Researcher: The target is a pyridoxamine 5'-phosphate oxidase family protein from Nocardiaceae: MTNRTVPNRVRGSEDRRRVLDSDNAHRLARRATVARLIGHDHFGPTIDPVSIVWSGSRLYFYAEGRSRLGWSALDSSVVLEVDAEDDAHLTVSTVVIHGIARAVVDARLEVLEQLLPRPHSDGPPMHRLVEVTPTSVSGVELMRGPTAGETNSRG

The starting design is a 69-residue minibinder: MTEEEVASAIAGLEADARQVAQEREDYVRNHPNPDPVALESWAQLSRLIAGVIEKLRRRQAELARERGQ

Predicted complex (target, then binder):
Amino acid sequence: MTNRTVPNRVRGSEDRRRVLDSDNAHRLARRATVARLIGHDHFGPTIDPVSIVWSGSRLYFYAEGRSRLGWSALDSSVVLEVDAEDDAHLTVSTVVIHGIARAVVDARLEVLEQLLPRPHSDGPPMHRLVEVTPTSVSGVELMRGPTAGETNSRG
Amino acid sequence: MTEEEVASAIAGLEADARQVAQEREDYVRNHPNPDPVALESWAQLSRLIAGVIEKLRRRQAELARERGQ
């Protein structure tokens, strides 16, 4: 792919956007504590925030069993998105995780609840712990440098 | 939980512990400069699994004593 629009041809918006390599995308994903669960219902695409924890090779979150966030509304495939900000370098990164979701049952619940506390519920438990086995982890970094300062300094 | 359910849970968690150990070994083998956060996540998971197994073994012993009475 020698002609994939070399970044030095476009100094503005393309220089402000960089594709993360695999190691960096995984590093950011492992450190995230909140993700956006991307789904689909009768009215179209949905986005719902969920607390997550990445442990070992998998990540975990709680889904409502009957909500539009419930994975029974989709096949076993899921998409999650996480953000990371670096205020010192004025960057925002986004990582998209594709994976296969499976409900956690049996004694593994007791183990994983120590990593990710169950959400509060005044009545019967309404949430199901979901295990995601990632199939793809990719991301981009957006750089927000001082554009005004850059142009002013050059005259 | 019945004695049979406790034994099944222990066996399942023991298998999970072996899989976690194997996954960590595979990760180290395939990454010359492994991420320390990643390595700790497997180590933490192994410790938590071991703790739940220990709790279940105590429950198993308790149930065996109740059956013998």

How does it sit?

Modeller: On the binder's first helix, Leu13 and Asp16 meet target Arg108, and Glu23 reaches target Ser57 and Arg58. Loop residue Asp35 pairs with target Arg31. The second helix runs from target Arg30, past Ser55 and Gly56, to the helix bearing Glu110, Val111 and Leu115. All structures and outcomes here come from computation, not experiment.

Researcher: Each replacement is in the binder, compared with the parent, the best design so far. Does Asn33 to Asp favour or disfavour binding?

Modeller: It is predicted to disfavour binding strongly, leaving no reliable placement on the target. This loop asparagine has no persistent target contact, so the contacts don't explain the loss.

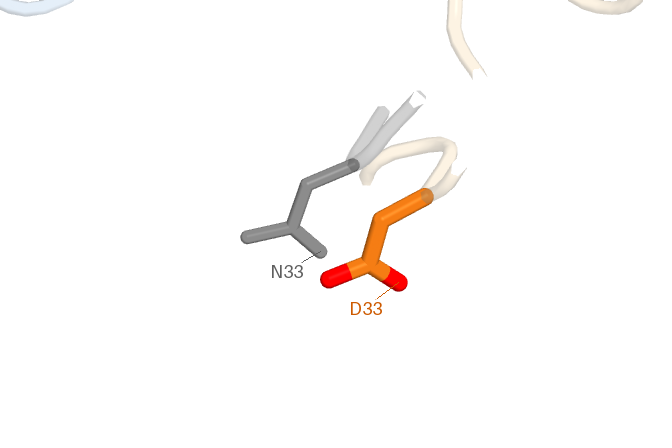
Asn33 to Asp on the parent's pose, with the old side chain gray, the new one orange and no target residue, otherwise blue, near enough to draw. These views use one predicted model apiece and draw its polar contacts as dashes; a bond that most other predictions lack is treated as absent in the text.

Researcher: Is the Glu40 to Gln mutant predicted to bind more strongly?

Modeller: No, far more weakly, with an uncertain pose. Glu40, on the second helix, has no lasting partner. Its charge may help near the target's arginines, but no contact shows that.

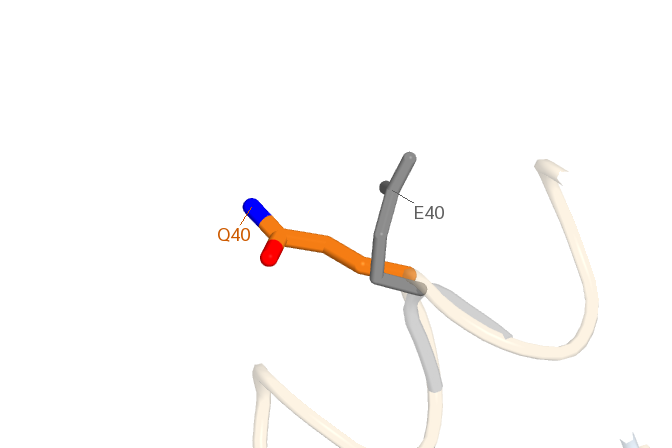
Glu40 to Gln on the parent's pose, with no target residue nearby.

Researcher: How would you categorise Ala38 to His with Gln44 to Glu?

Modeller: Sharply affinity-reducing in the prediction. In the parent's second helix, Ala38 rests against target Arg30 and Gln44 against target Leu115; the mutant has no dependable pose. Histidine could crowd the arginine, or glutamate could put charge beside the leucine. Neither replacement is isolated.

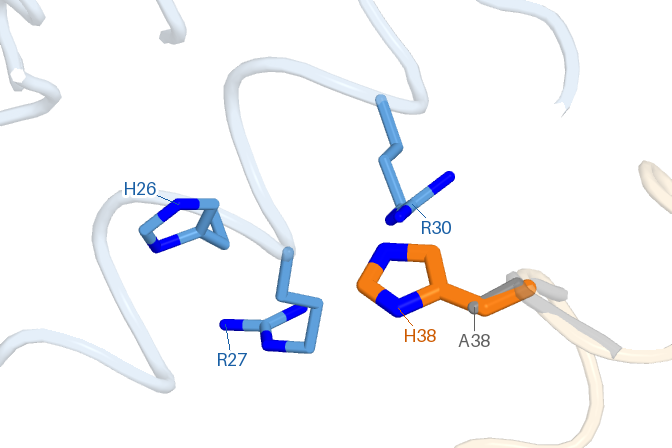
Ala38 to His on the parent's pose, beside target His26, Arg27 and Arg30.

Researcher: My colleague thinks Asp16 to Ser with Trp42 to Glu binds more poorly than the parent. Is that true?

Modeller: Yes, much more poorly by prediction, and its position is unresolved. Asp16 lies against target Arg108, while Trp42, on the second helix, covers target Gly56 and Ser57. Losing the broad indole ring could be costly, but either replacement might be responsible.

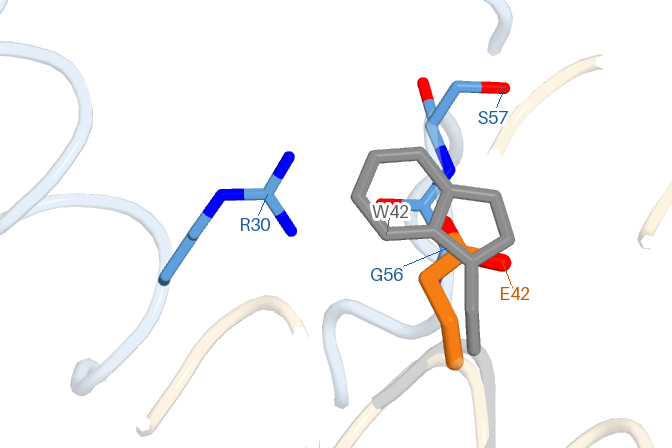
Trp42 to Glu on the parent's pose, near target Arg30, Gly56 and Ser57.

Researcher: Classify the effect on binding of Glu23 to Lys with Ala38 to Phe.

Modeller: Predicted binding is greatly decreased, with no trustworthy pose. Glu23 hydrogen-bonds to target Ser57 and forms a salt bridge with target Arg58, which lysine would probably repel. Phenylalanine may also be too bulky beside target Arg30, so the cause stays open.

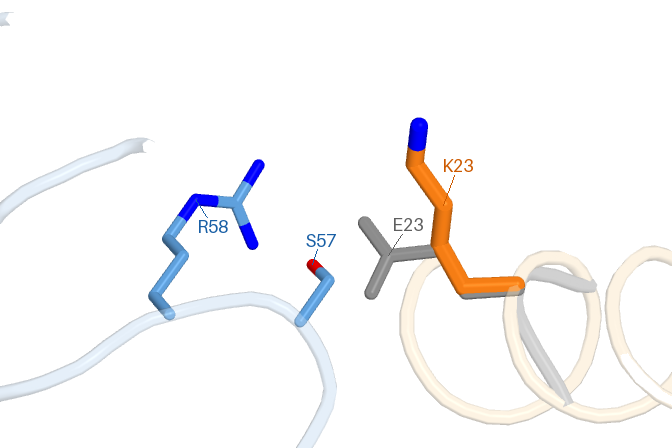
Edit Glu23 to Lys on the parent's pose, facing target Ser57 and Arg58.

Researcher: Comment on Ser41 to Thr.

Modeller: It heavily disfavours modelled binding, and the complex is no longer well defined. Ser41, on the second helix, nestles against target Ser55 and hydrogen-bonds to the backbone of target Gly56. Threonine keeps the hydroxyl, but its extra methyl may not fit so close to the backbone.

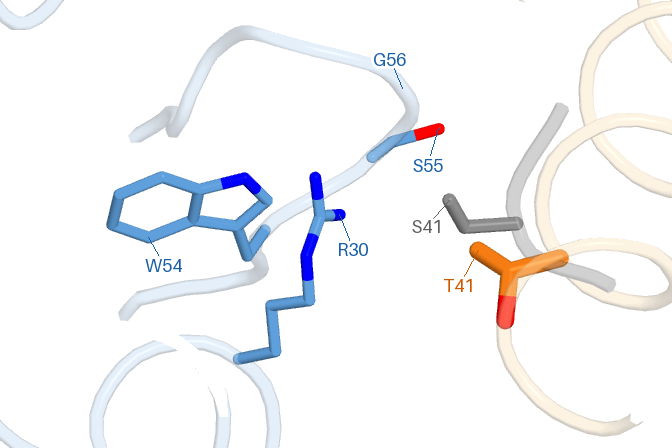
Ser41 to Thr on the parent's pose, among target Arg30, Trp54, Ser55 and Gly56.

Researcher: Is Leu13 to Ser expected to bind more strongly?

Modeller: No, much more weakly, without a credible pose. Leu13 lies across target Ala107 and Arg108. An arginine's carbon chain offers nonpolar surface, which a short, polar serine probably cannot cover.

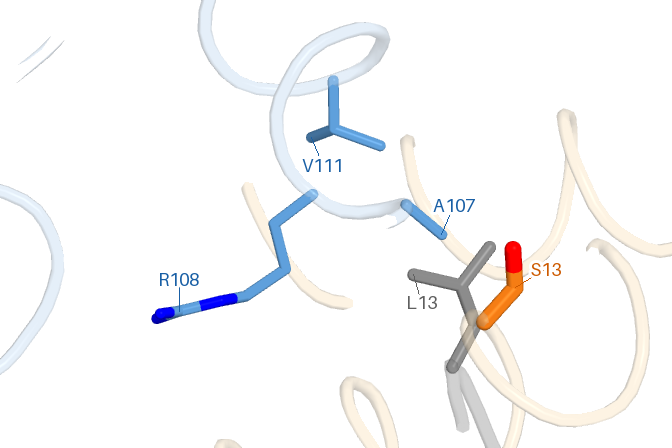
Leu13 to Ser near target Ala107, Arg108 and Val111.

Researcher: What category does Asp16 to Ile fall into?

Modeller: Strongly affinity-reducing, as computed. Asp16 contacts target Arg108, whereas the mutant cannot be placed with confidence. Branched and wholly nonpolar, isoleucine may be a poor partner for the arginine's charged tip.

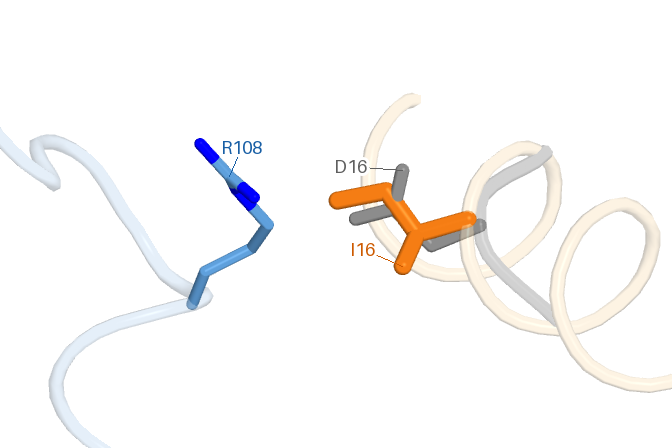
Asp16 to Ile on the parent's pose, beside target Arg108.

Researcher: Is my colleague right that Trp42 to Thr binds more poorly?

Modeller: Yes, the predicted loss is large and the pose doubtful. Target Gly56 has no side chain, leaving exposed backbone that a flat ring can lie on. Threonine is presumably too small to cover it and neighbouring Ser57.

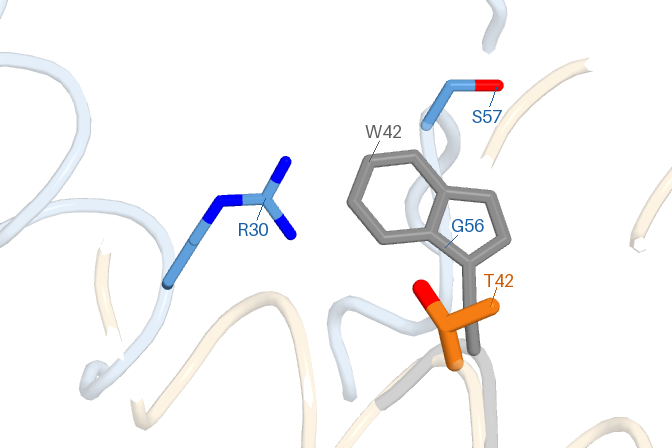
Trp42 to Thr on the parent's pose, near target Arg30, Gly56 and Ser57.

Researcher: With Ala21 to Asp, is binding increased, decreased or unchanged?

Modeller: Increased, the prediction says, so this mutant becomes the parent. Neither residue at this first-helix position keeps a target contact. Negative charge might complement the arginine-rich site from a distance, but the contacts offer no explanation.

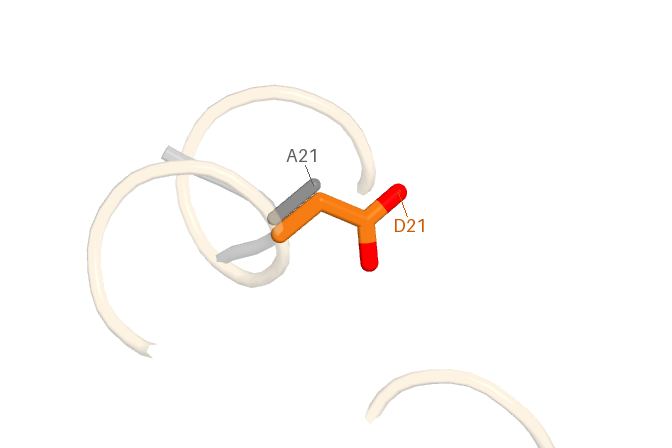
Ala21 to Asp, with no target residue close enough to draw.

Researcher: Does Ile49 to Val favour binding?

Modeller: It is expected to disfavour it severely, and no convincing pose remains. Ile49, on the second helix, makes a hydrophobic contact with target Val111. Valine is one carbon shorter and may leave a gap.

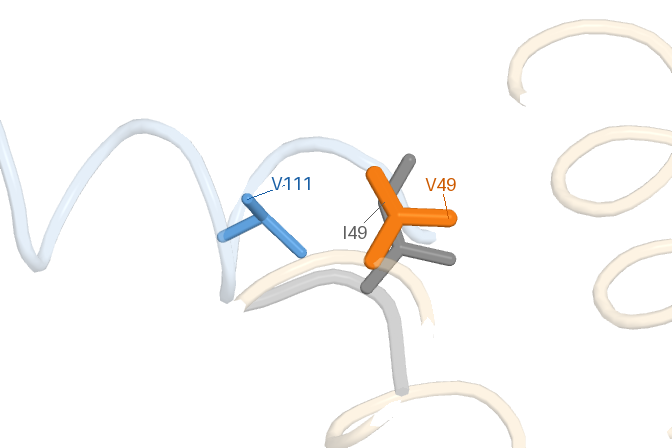
Ile49 to Val beside target Val111.

Researcher: Is the Trp42 to Tyr mutant predicted to bind more strongly?

Modeller: No, far more weakly, and its placement is unreliable. In this parent, Trp42 rests on target Gly56. Since tyrosine fares badly too, an aromatic ring alone seems insufficient; the indole's size and shape probably matter.

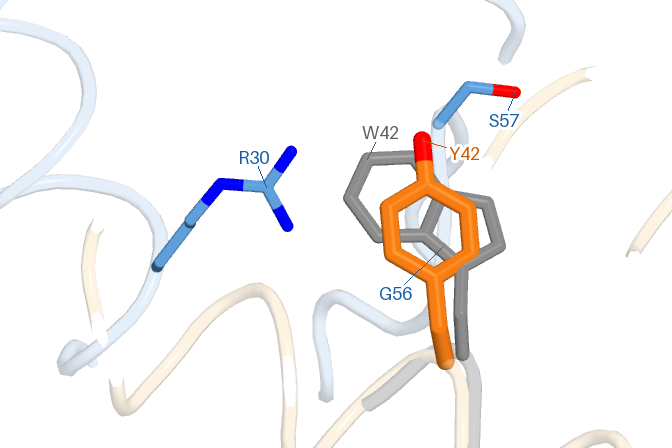
Trp42 to Tyr on the parent's pose, near target Arg30, Gly56 and Ser57.

Researcher: Categorise Gln19 to Gly with Lys55 to Tyr.

Modeller: Markedly affinity-reducing by prediction, with the pose undetermined. Binder Gln19 only grazes target Arg58, while binder Lys55 forms a salt bridge with target Glu110. Tyrosine cannot supply that charge, and glycine could loosen the first helix; their effects can't be separated.

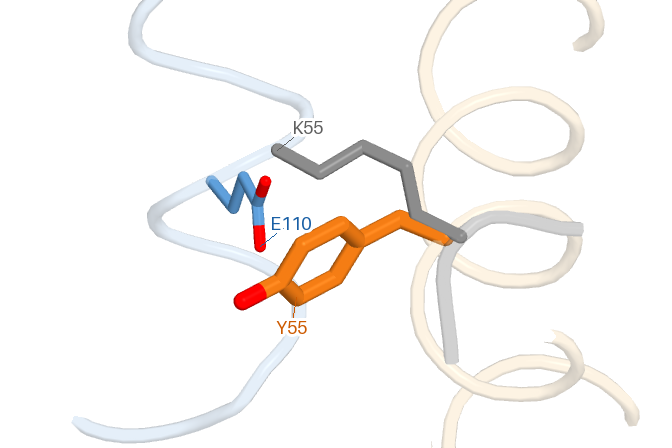
Lys55 to Tyr on the parent's pose, beside target Glu110.

Researcher: My colleague expects Ala9 to Gly to bind more poorly. Your opinion?

Modeller: No, it is predicted to bind more strongly, and it joins Asp21 in the parent. Both residues at this first-helix position just brush target Ala107. Elsewhere, binder Asn33 gains a backbone hydrogen bond to target Arg27. Removing the methyl may let the binder settle differently, though the local contacts don't show how.

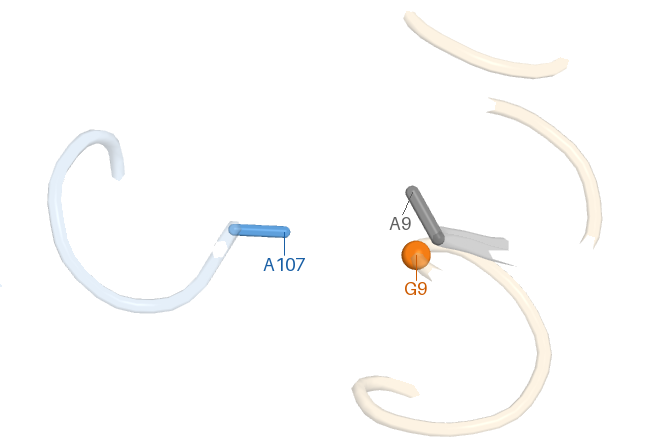
Ala9 to Gly near target Ala107.

Researcher: How would you classify Glu23 to Asp?

Modeller: Computed binding is greatly decreased, and the pose becomes uncertain. Aspartate keeps the charge but is one methylene shorter, so it may not reach target Ser57 and Arg58 as glutamate does.

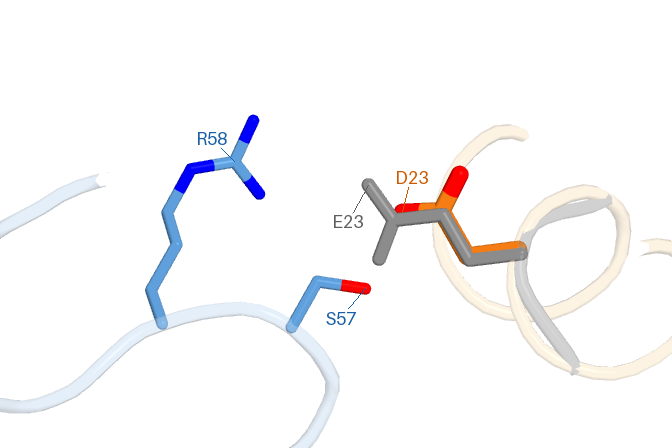
Glu23 to Asp on the parent's pose, facing target Ser57 and Arg58.

Researcher: Comment on Gly12 to Gln with Asp16 to Tyr.

Modeller: Together they favour predicted binding, and both are carried forward. On the first helix, Gly12 had no regular partner, whereas glutamine rests on target Ala107 and hydrogen-bonds to its backbone. Asp16 forms a salt bridge with target Arg108 in the parent; tyrosine gives that up but still lies against the arginine. A ring may suit its flat, charged end better than isoleucine does. Binder Asp35 also gains a salt bridge with target Arg30, while binder Gln44 loses target Leu115. Neither replacement can take the credit alone.

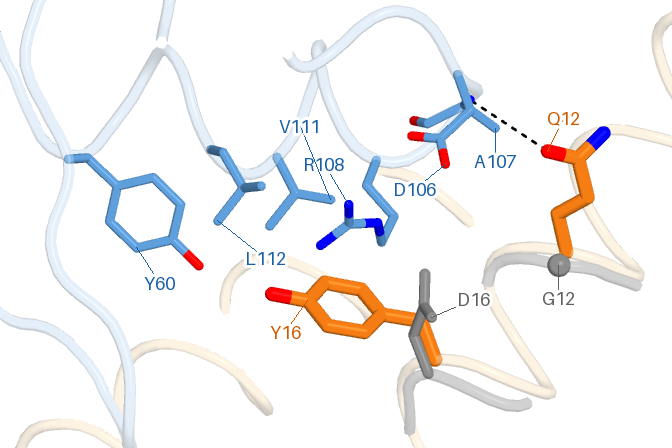
Gly12 to Gln and Asp16 to Tyr, near target Tyr60, Asp106, Ala107, Arg108, Val111 and Leu112.

Researcher: Is Leu45 to Gly expected to bind more strongly?

Modeller: No, it appears comparable, so the parent stays. Glycine loses this second-helix leucine's contact with target Ser55. However, binder Tyr16 now meets target Val111 and binder Gln44 regains target Leu115, which may compensate.

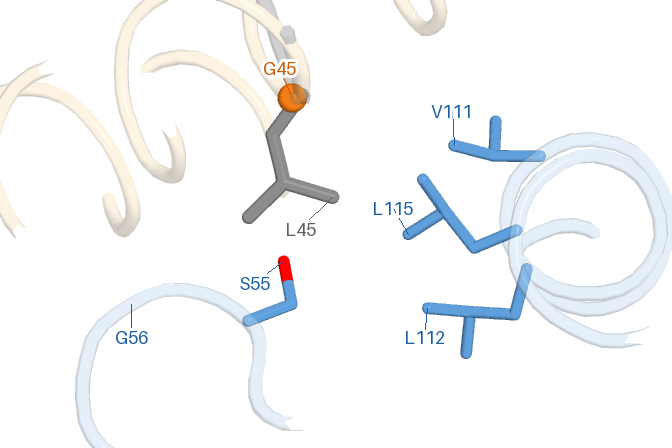
Leu45 to Gly near target Ser55, Gly56, Val111, Leu112 and Leu115.

Researcher: Which category fits Glu23 to Ile?

Modeller: Steeply affinity-reducing in the model, with no dependable pose. Isoleucine can make neither the hydrogen bond to target Ser57 nor the salt bridge with target Arg58. Taken with lysine and aspartate, this suggests both charge and reach matter.

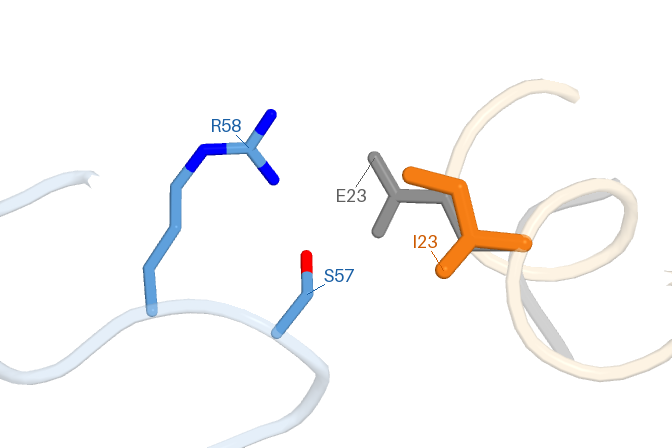
Glu23 to Ile on the parent's pose, facing target Ser57 and Arg58.

Researcher: Is it true, as my colleague thinks, that Leu48 to Phe binds more poorly?

Modeller: No, predicted binding is comparable, and the parent keeps leucine. On the second helix, Leu48 touches target Gln114; phenylalanine reaches target Leu115 as well. Binder Trp42 meanwhile loses target Ser57, perhaps offsetting the gain.

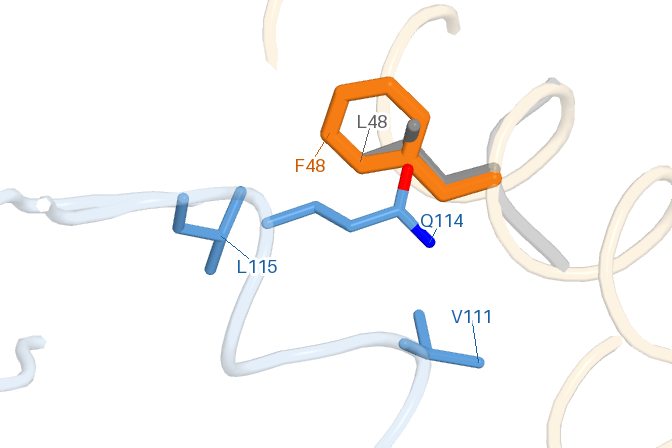
Leu48 to Phe near target Val111, Gln114 and Leu115.

Researcher: Which design is best overall?

Modeller: The one carrying Ala9 to Gly, Gly12 to Gln, Asp16 to Tyr and Ala21 to Asp. It is predicted to bind far better than the start, with a confidently modelled interface: MTEEEVASGIAQLEAYARQVDQEREDYVRNHPNPDPVALESWAQLSRLIAGVIEKLRRRQAELARERGQ

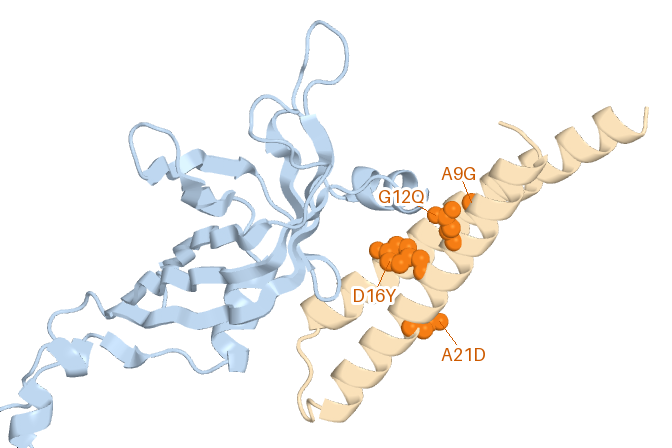
The final complex, target pale blue and binder pale orange, with side chains that differ from the start as orange spheres.

Researcher: What does this target want from a binder?

Modeller: Around target Ser55 to Arg58, the predictions favour a long acidic Glu23, a small hydrogen-bonding Ser41 and the broad ring of Trp42. Against the target helix from Ala107 to Leu115, they favour hydrophobic Leu13 and Ile49, plus Gln12 and Tyr16 as a pair. Binder positions 45 and 48 are more tolerant, and Gly9 and Asp21 help for reasons the contacts leave unclear.

The best model also pairs binder Asp35 with target Arg30 and Arg31, and binder Lys55 with target Glu110, with nonpolar binder Val37, Ala38 and Val52 alongside, though no single replacement tests these.

The predictions argue against shortening Glu23 or removing its charge, adding a methyl to Ser41, and shrinking Leu13, Trp42 or Ile49. Even conservative replacements at Asn33 and Glu40, whose side chains lack lasting target contacts, are expected to be costly.